An arginine stands out at this site on a TerD domain-containing protein, set in a loop just after a tryptophan and a phenylalanine, with aspartates nearby. The binder was a 125-residue nanobody. All structures and binding effects described here were computed, and none was measured in a laboratory.

Target: MSVNLQKGQKISLDKEAGGGLSRVTMGLGWDAIKSKGFFGFGGGKSEAVDLDASVVMFDESNRPMDVVWFRQLKSRDGSISHSGDNRTGAGDGDDEQISVDLNAVPANVKALVFTVNSFTGQNFSTVENAYCRLINAANQQEVARFNLSVTGSHSAQIMAKLYRHNGEWKMHAIGENGTGRTFDDLMPQITVHL

Starting nanobody: QVQLVESGGGSVQAGGSLRLSCAASGNTSNIYVMGWFRQGPGKEREGVASIFKNSGITYYTDSVKGRFTISQDNAKNTIYLQMNSLKPEDTAMYFCAGEDVEKPTYSRGFHFHYWGRGTQVTVSS

Co-folded model of the target and the binder:
Amino acid sequence: MSVNLQKGQKISLDKEAGGGLSRVTMGLGWDAIKSKGFFGFGGGKSEAVDLDASVVMFDESNRPMDVVWFRQLKSRDGSISHSGDNRTGAGDGDDEQISVDLNAVPANVKALVFTVNSFTGQNFSTVENAYCRLINAANQQEVARFNLSVTGSHSAQIMAKLYRHNGEWKMHAIGENGTGRTFDDLMPQITVHL
Amino acid sequence: QVQLVESGGGSVQAGGSLRLSCAASGNTSNIYVMGWFRQGPGKEREGVASIFKNSGITYYTDSVKGRFTISQDNAKNTIYLQMNSLKPEDTAMYFCAGEDVEKPTYSRGFHFHYWGRGTQVTVSS
């Protein structure tokens, strides 16, 4: 049974998955907004929106170590991979996925911060039904879901953090809107949550 | 308008060291990643190292890992390449490059928009 996360909520991944969690997938999904002005006439044409998911890896001293994003689909240590799939918002399911082998993440990595942004500069006014979710890769069951608040003036969001605490992995639903075209533009906001 | 100016090139014997600098001037506020490229005789230009402005995350091509170190001084808008244990195959023209976040290009590779004129590095046997 999936946990519906509220902004600011923190959960233990092992407890919510029933123990033994080793491989997870963070899925990002959204729909393109069709024109919603005058329905039925002059509207209804969707704009293509291409959002990019990233994850930044941080060490115990909160220093960035590596990033997985559309220009680097695998972490250098091999523990994290980006699917690169993008279904252009036309169907169901995740539009992008980032897979994490929690047991392979180096011991000195304390946090993984997941962000989304539009590299082309589009804002969230053209996006609806945005979410991130965490999937147990062993059985494909959704462990947690965080429905993102769509605020049309922003082009990026710091979605969630996976982090080590007292020997276990936890998830923090952040949901903080931002502006920027890459994960690197968001670094000042990201570091507030470390 | 952005200008990138490399310095620190020269001739050195194998096993030696050089430190390259690249100073950026002009409207540099949108440059989010800078890097070093090189072009050897009869070869295509290849990436050597890069560094992100805010995160400081670095990347290196395999042939220079452990020998070369990229660093930055953001107060001076300058990046450096410390090159140790130089080999004759490191002989190349070295170029500084930068990518501007405001020039939207959606692709898997970096599309560096600004380039310096290069500085020659020659490593003799």

Numbering runs sequentially along each chain, without an antibody scheme. At the start, the nanobody's CDR1 and CDR3 met that arginine, target R71, while CDR2 lay across the target's P64–V67 stretch and the helix bearing D184. Each round was built on, and compared with, the current lead.

## Round 1: positions 57, 59 and 110

I57R+Y59E+F110Y was predicted to diminish binding sharply. In CDR2, I57 had rested on target P64–V67 and Y59 had hydrogen-bonded to target D66 and Q72, while CDR3's F110 lay against target W69 and R71. The variant could not be placed reliably, perhaps because two charges had replaced packing side chains.

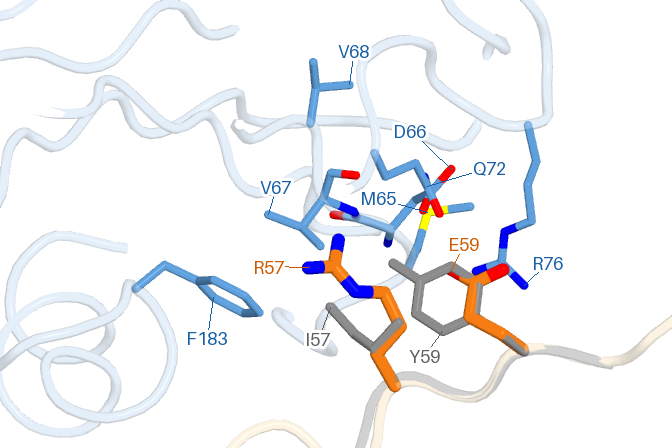
I57R and Y59E laid onto the earlier pose near target D66, Q72 and R76, with old side chains gray, new ones orange and target residues blue. Only one of the repeated predictions is pictured each time, with dashes for its possible hydrogen bonds; a bond that most other predictions lack is treated as absent in the text.

## Round 2: positions 32, 54 and 58

Y32K+N54L+T58I was predicted to diminish binding. In CDR1, K32 traded a hydrogen bond to target R71 for a salt bridge to target D185. L54 kept only one of two hydrogen bonds to target D184, and I58 retained its backbone bond to target R76. The new bridge apparently could not offset the losses, which extended into CDR3.

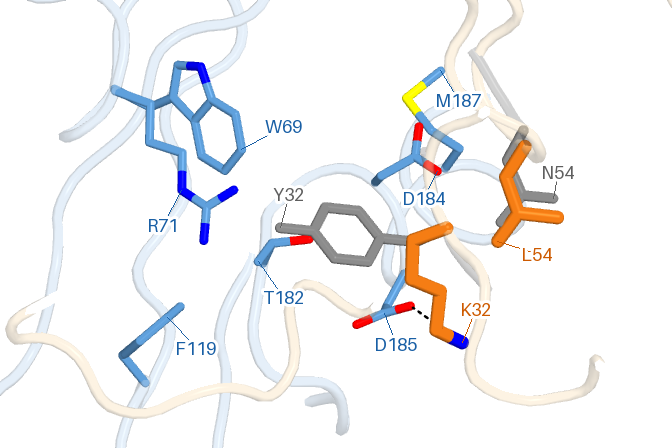
N54L and Y32K with target R71, D184 and D185.

## Round 3: positions 57, 99 and 101

With I57W+E99W+V101E, predicted binding diminished greatly, and no trustworthy pose emerged. Two bulky tryptophans had been introduced, one removing the acid that paired with target R71, and the valine beside target R181 had become charged. Any of these could have been responsible.

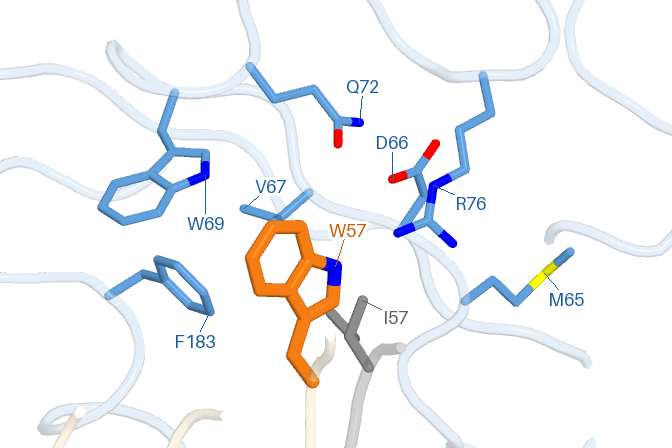
I57W with target M65, D66, V67 and W69.

## Round 4: position 109

G109E was predicted to boost binding and became the current lead. The glycine's backbone had bonded to target R71; the glutamate only grazed it, but the backbone of nanobody S107 gained a bond there. Replacing a flexible glycine may have steadied CDR3.

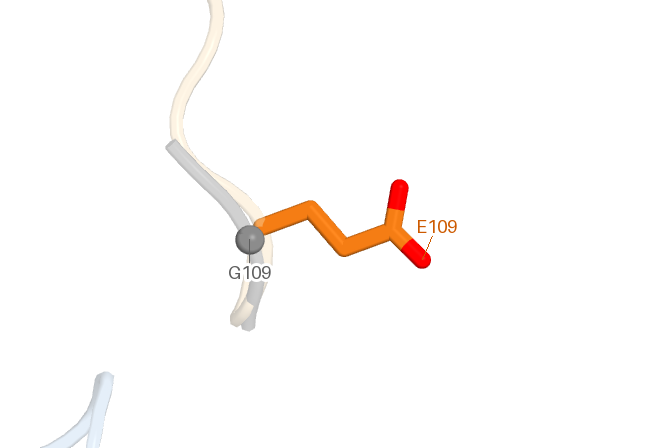
G109E, with no target residue close enough to be drawn.

## Round 5: positions 99 and 106

E99D+Y106W diminished predicted binding. The shorter D99 still bridged to target R71, but W106 leaned on target R87, giving up the tyrosine's hydrogen bond to target D52. Nanobody S107 also lost its new bond, so weaker polar anchoring of CDR3 seemed plausible.

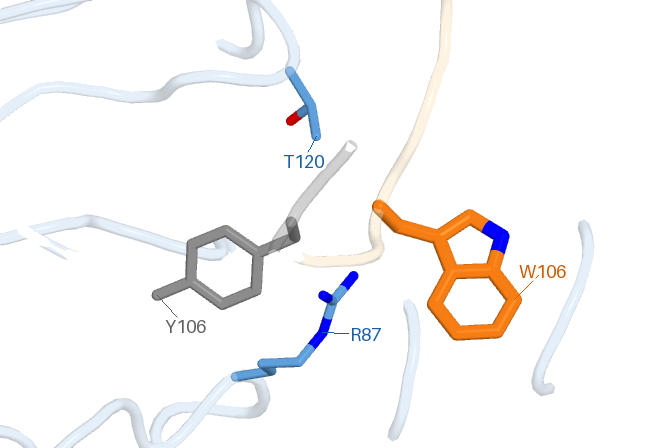
Y106W near target R87 and T120, with the old binder laid onto the new pose.

## Round 6: positions 54, 55 and 102

N54S+S55Y+E102L was predicted to diminish binding severely, leaving no dependable pose. N54 and S55 had both hydrogen-bonded to target D184, and E102 had paired with target R181. Disturbing two polar anchors together was probably too much.

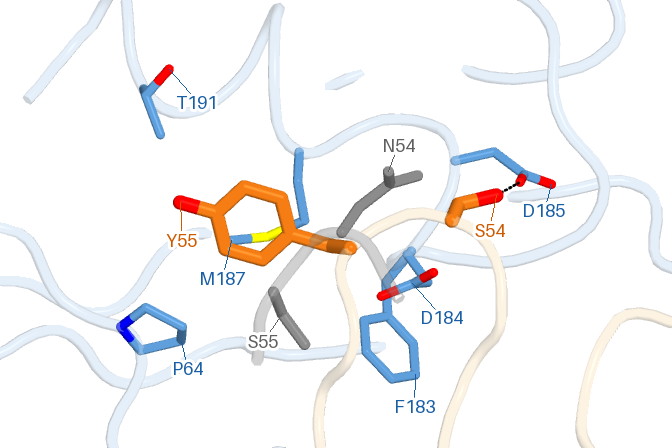
S55Y and N54S with target P64, D184 and M187.

## Round 7: positions 32, 106 and 110

For Y32K+Y106V+F110H, predicted binding was greatly diminished. K32 again reached target D185, but neither V106 nor H110 held a lasting contact, and the nanobody shifted. Losing F110's packing on target W69 and R71 may have helped unseat it.

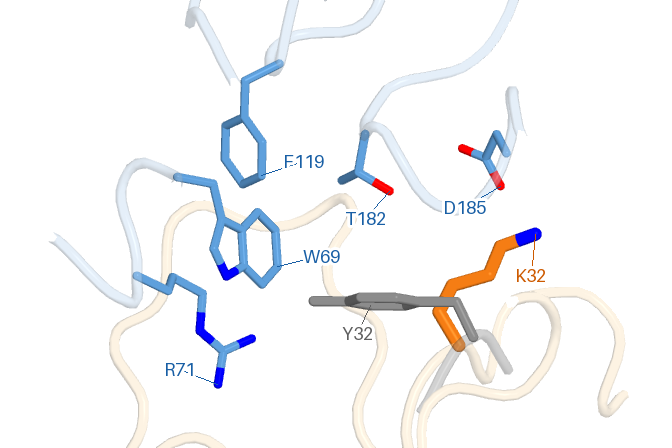
Y32K with target W69, R71 and D185.

## Round 8: positions 54, 101 and 106

N54H+V101H+Y106N left predicted binding about the same, and the current lead stayed. H54 kept its backbone bond to target D184, H101 exchanged packing on target R181 for a hydrogen bond to target D185, and N106 no longer reached target D52. Gains and losses may have cancelled.

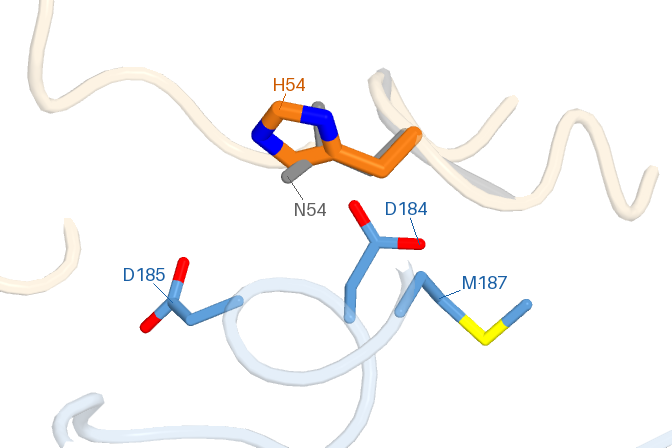
N54H with target D184, D185 and M187.

## Round 9: positions 55 and 105

S55M+T105D was predicted to leave binding essentially unchanged and was not kept. M55 lost the serine's side-chain bond to target D184 but gained packing, including on target V56 and F183, possibly an even trade. D105 preserved the backbone bond to target R71.

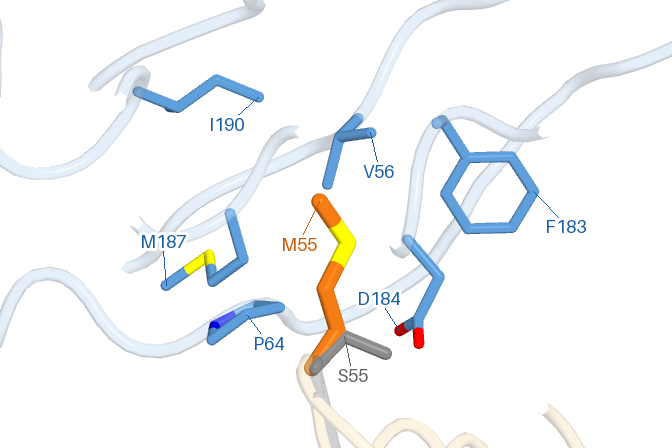
S55M with target V56, P64, F183, D184 and M187.

## Round 10: positions 52, 105 and 106

F52L+T105V+Y106R was predicted to boost binding, and all three were carried forward. L52 kept the phenylalanine's contacts with target W69, F183 and D184, while V105 only brushed target R71 and F119. R106 replaced one hydrogen bond with salt bridges to target D50, D52 and D85, despite the like charge of target R87 nearby. That complementarity was the likeliest explanation, although Y106R was never tested alone.

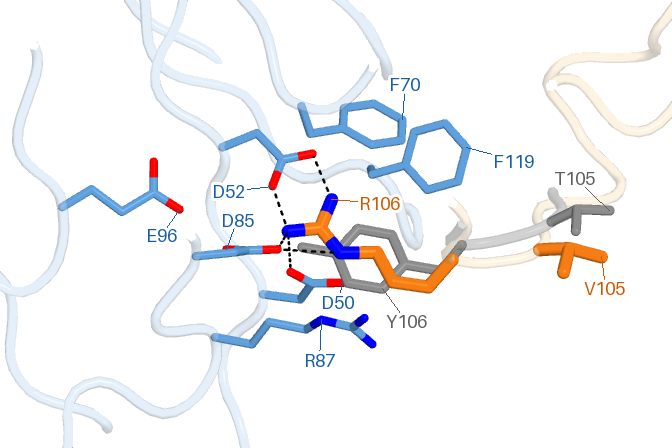
Y106R and T105V with target D50, D52, D85, R87 and F119.

## Round 11: positions 52, 59 and 110

L52M+Y59V+F110W was predicted to diminish binding. M52 and W110 kept their predecessors' partners, but V59 lost the tyrosine's hydrogen bonds to target W69 and Q72 and scarcely reached target R76. A short side chain without a hydroxyl probably served this spot poorly.

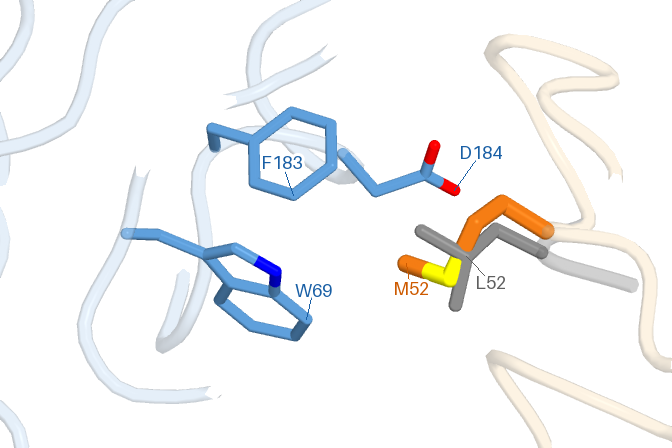
L52M with target W69, F183 and D184.

## Round 12: positions 52 and 99

Predicted binding diminished steeply with L52V+E99K, and the pose became uncertain. Lysine would put a positive charge where glutamate had paired with target R71, and valine may have been too short to reach target W69 and F183.

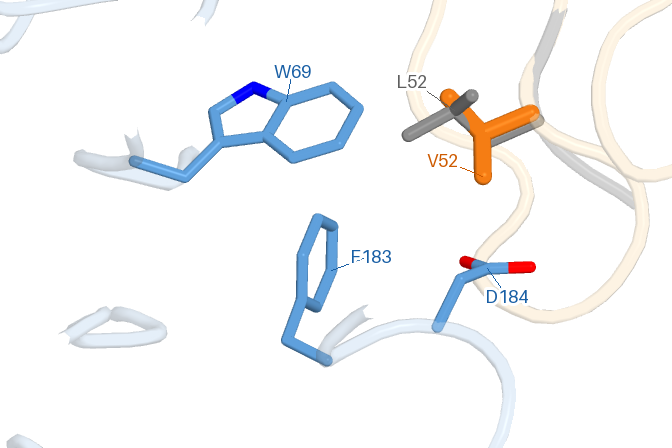
L52V laid onto the earlier pose beside target W69, F183 and D184.

## Round 13: positions 55, 59 and 108

S55H+Y59L+R108E was predicted to diminish binding markedly. It removed two hydrogen-bonding hydroxyls from CDR2 and reversed the charge of R108, which had rested on target L73. Without a credible pose, the cause could not be traced.

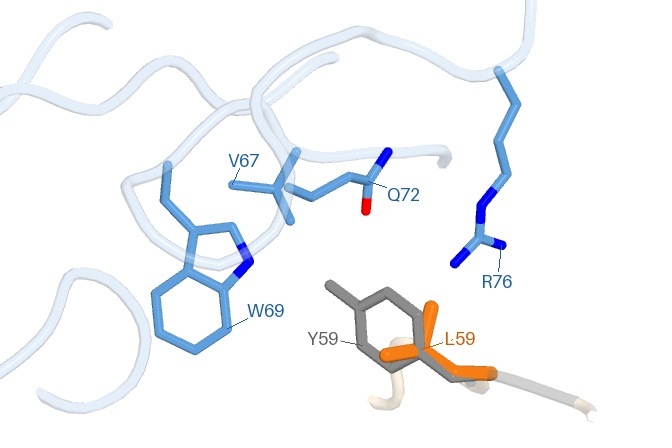
Y59L laid onto the earlier pose beside target W69, Q72 and R76.

## Round 14: position 104

P104L was predicted to diminish binding. The proline had touched target F119, and leucine added target F70, but the nanobody moved. Its Y59 lost a hydrogen bond to target W69 and its R106 a bridge to target D50, which may have outweighed the extra packing.

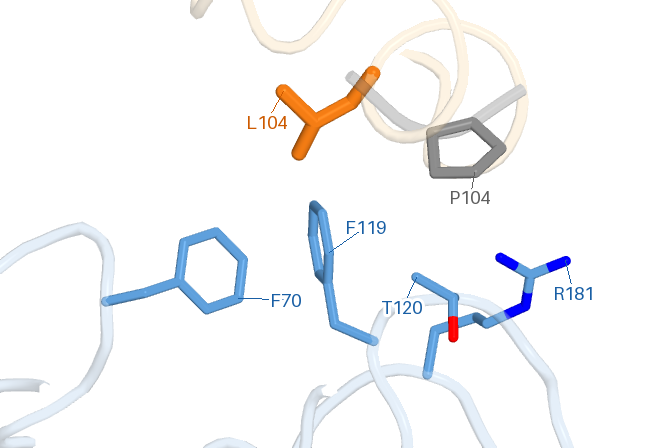
P104L with target F70, F119, T120 and R181.

## Round 15: positions 104 and 113

P104L+H113N was predicted to boost binding and became the current lead. Here L104 nestled against target F70, F119, R181 and T182 without the earlier shift. H113N was the only difference from round 14, yet neither residue at that CDR3 position steadily contacted the target. Its effect was presumably indirect, and the contacts did not explain it.

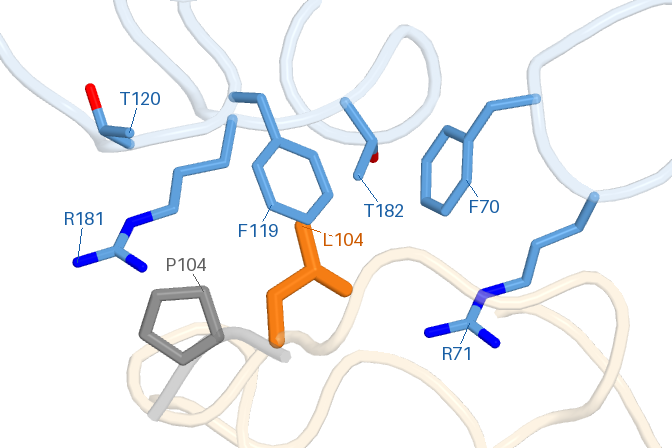
P104L with target F70, F119, R181 and T182.

## Round 16: position 55

S55N alone was predicted to diminish binding drastically. N55 still hydrogen-bonded to target D184, but lost its backbone bond there and its packing on target P64. Neighbouring N54 exchanged its two backbone-mediated bonds for a side-chain one. Since the larger methionine had been tolerated in round 9, altered loop geometry seemed likelier than bulk.

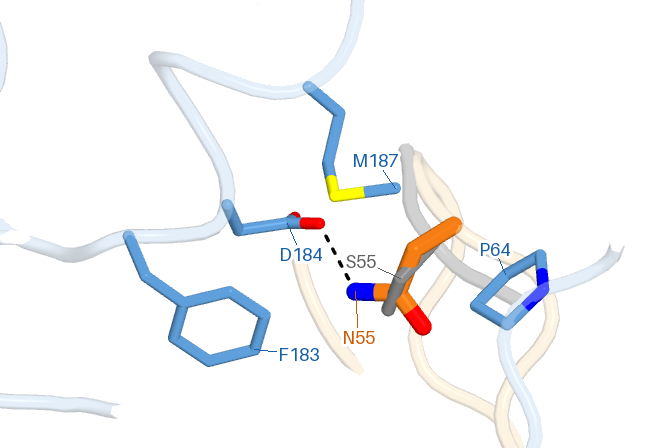
S55N with target P64, F183, D184 and M187.

## What the target wants

The best design came from round 15 and carried F52L+P104L+T105V+Y106R+G109E+H113N. It had a confidently modelled interface and was predicted to bind far better than the starting nanobody.

Final nanobody: QVQLVESGGGSVQAGGSLRLSCAASGNTSNIYVMGWFRQGPGKEREGVASILKNSGITYYTDSVKGRFTISQDNAKNTIYLQMNSLKPEDTAMYFCAGEDVEKLVRSREFHFNYWGRGTQVTVSS

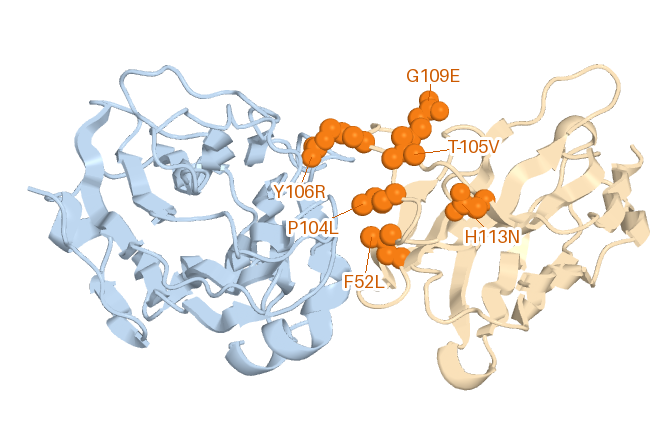
The final complex, with the target pale blue, the nanobody pale orange and side chains that differ from the start as orange spheres.

In CDR3, the predictions favored an acid at 99 and backbone hydrogen bonds for target R71, an acid at 102 for target R181, and arginine at 106 for target D50, D52 and D85. They also favored phenylalanine at 110 against target W69 and R71, glutamate at 109, and leucine at 104 when paired with N113.

In CDR2, they favored mid-sized hydrophobic residues at 52 and 57, N54 and S55 to hold target D184, and tyrosine at 59 for target W69 and Q72. CDR1's Y32 supplied another hydrogen bond to target R71.

The predictions argued most directly against asparagine at 55 and against P104L on its own. Removing the acid at 99 or replacing Y32, I57, Y59 or F110 also accompanied weaker predicted binding, though only ever in combination with other substitutions.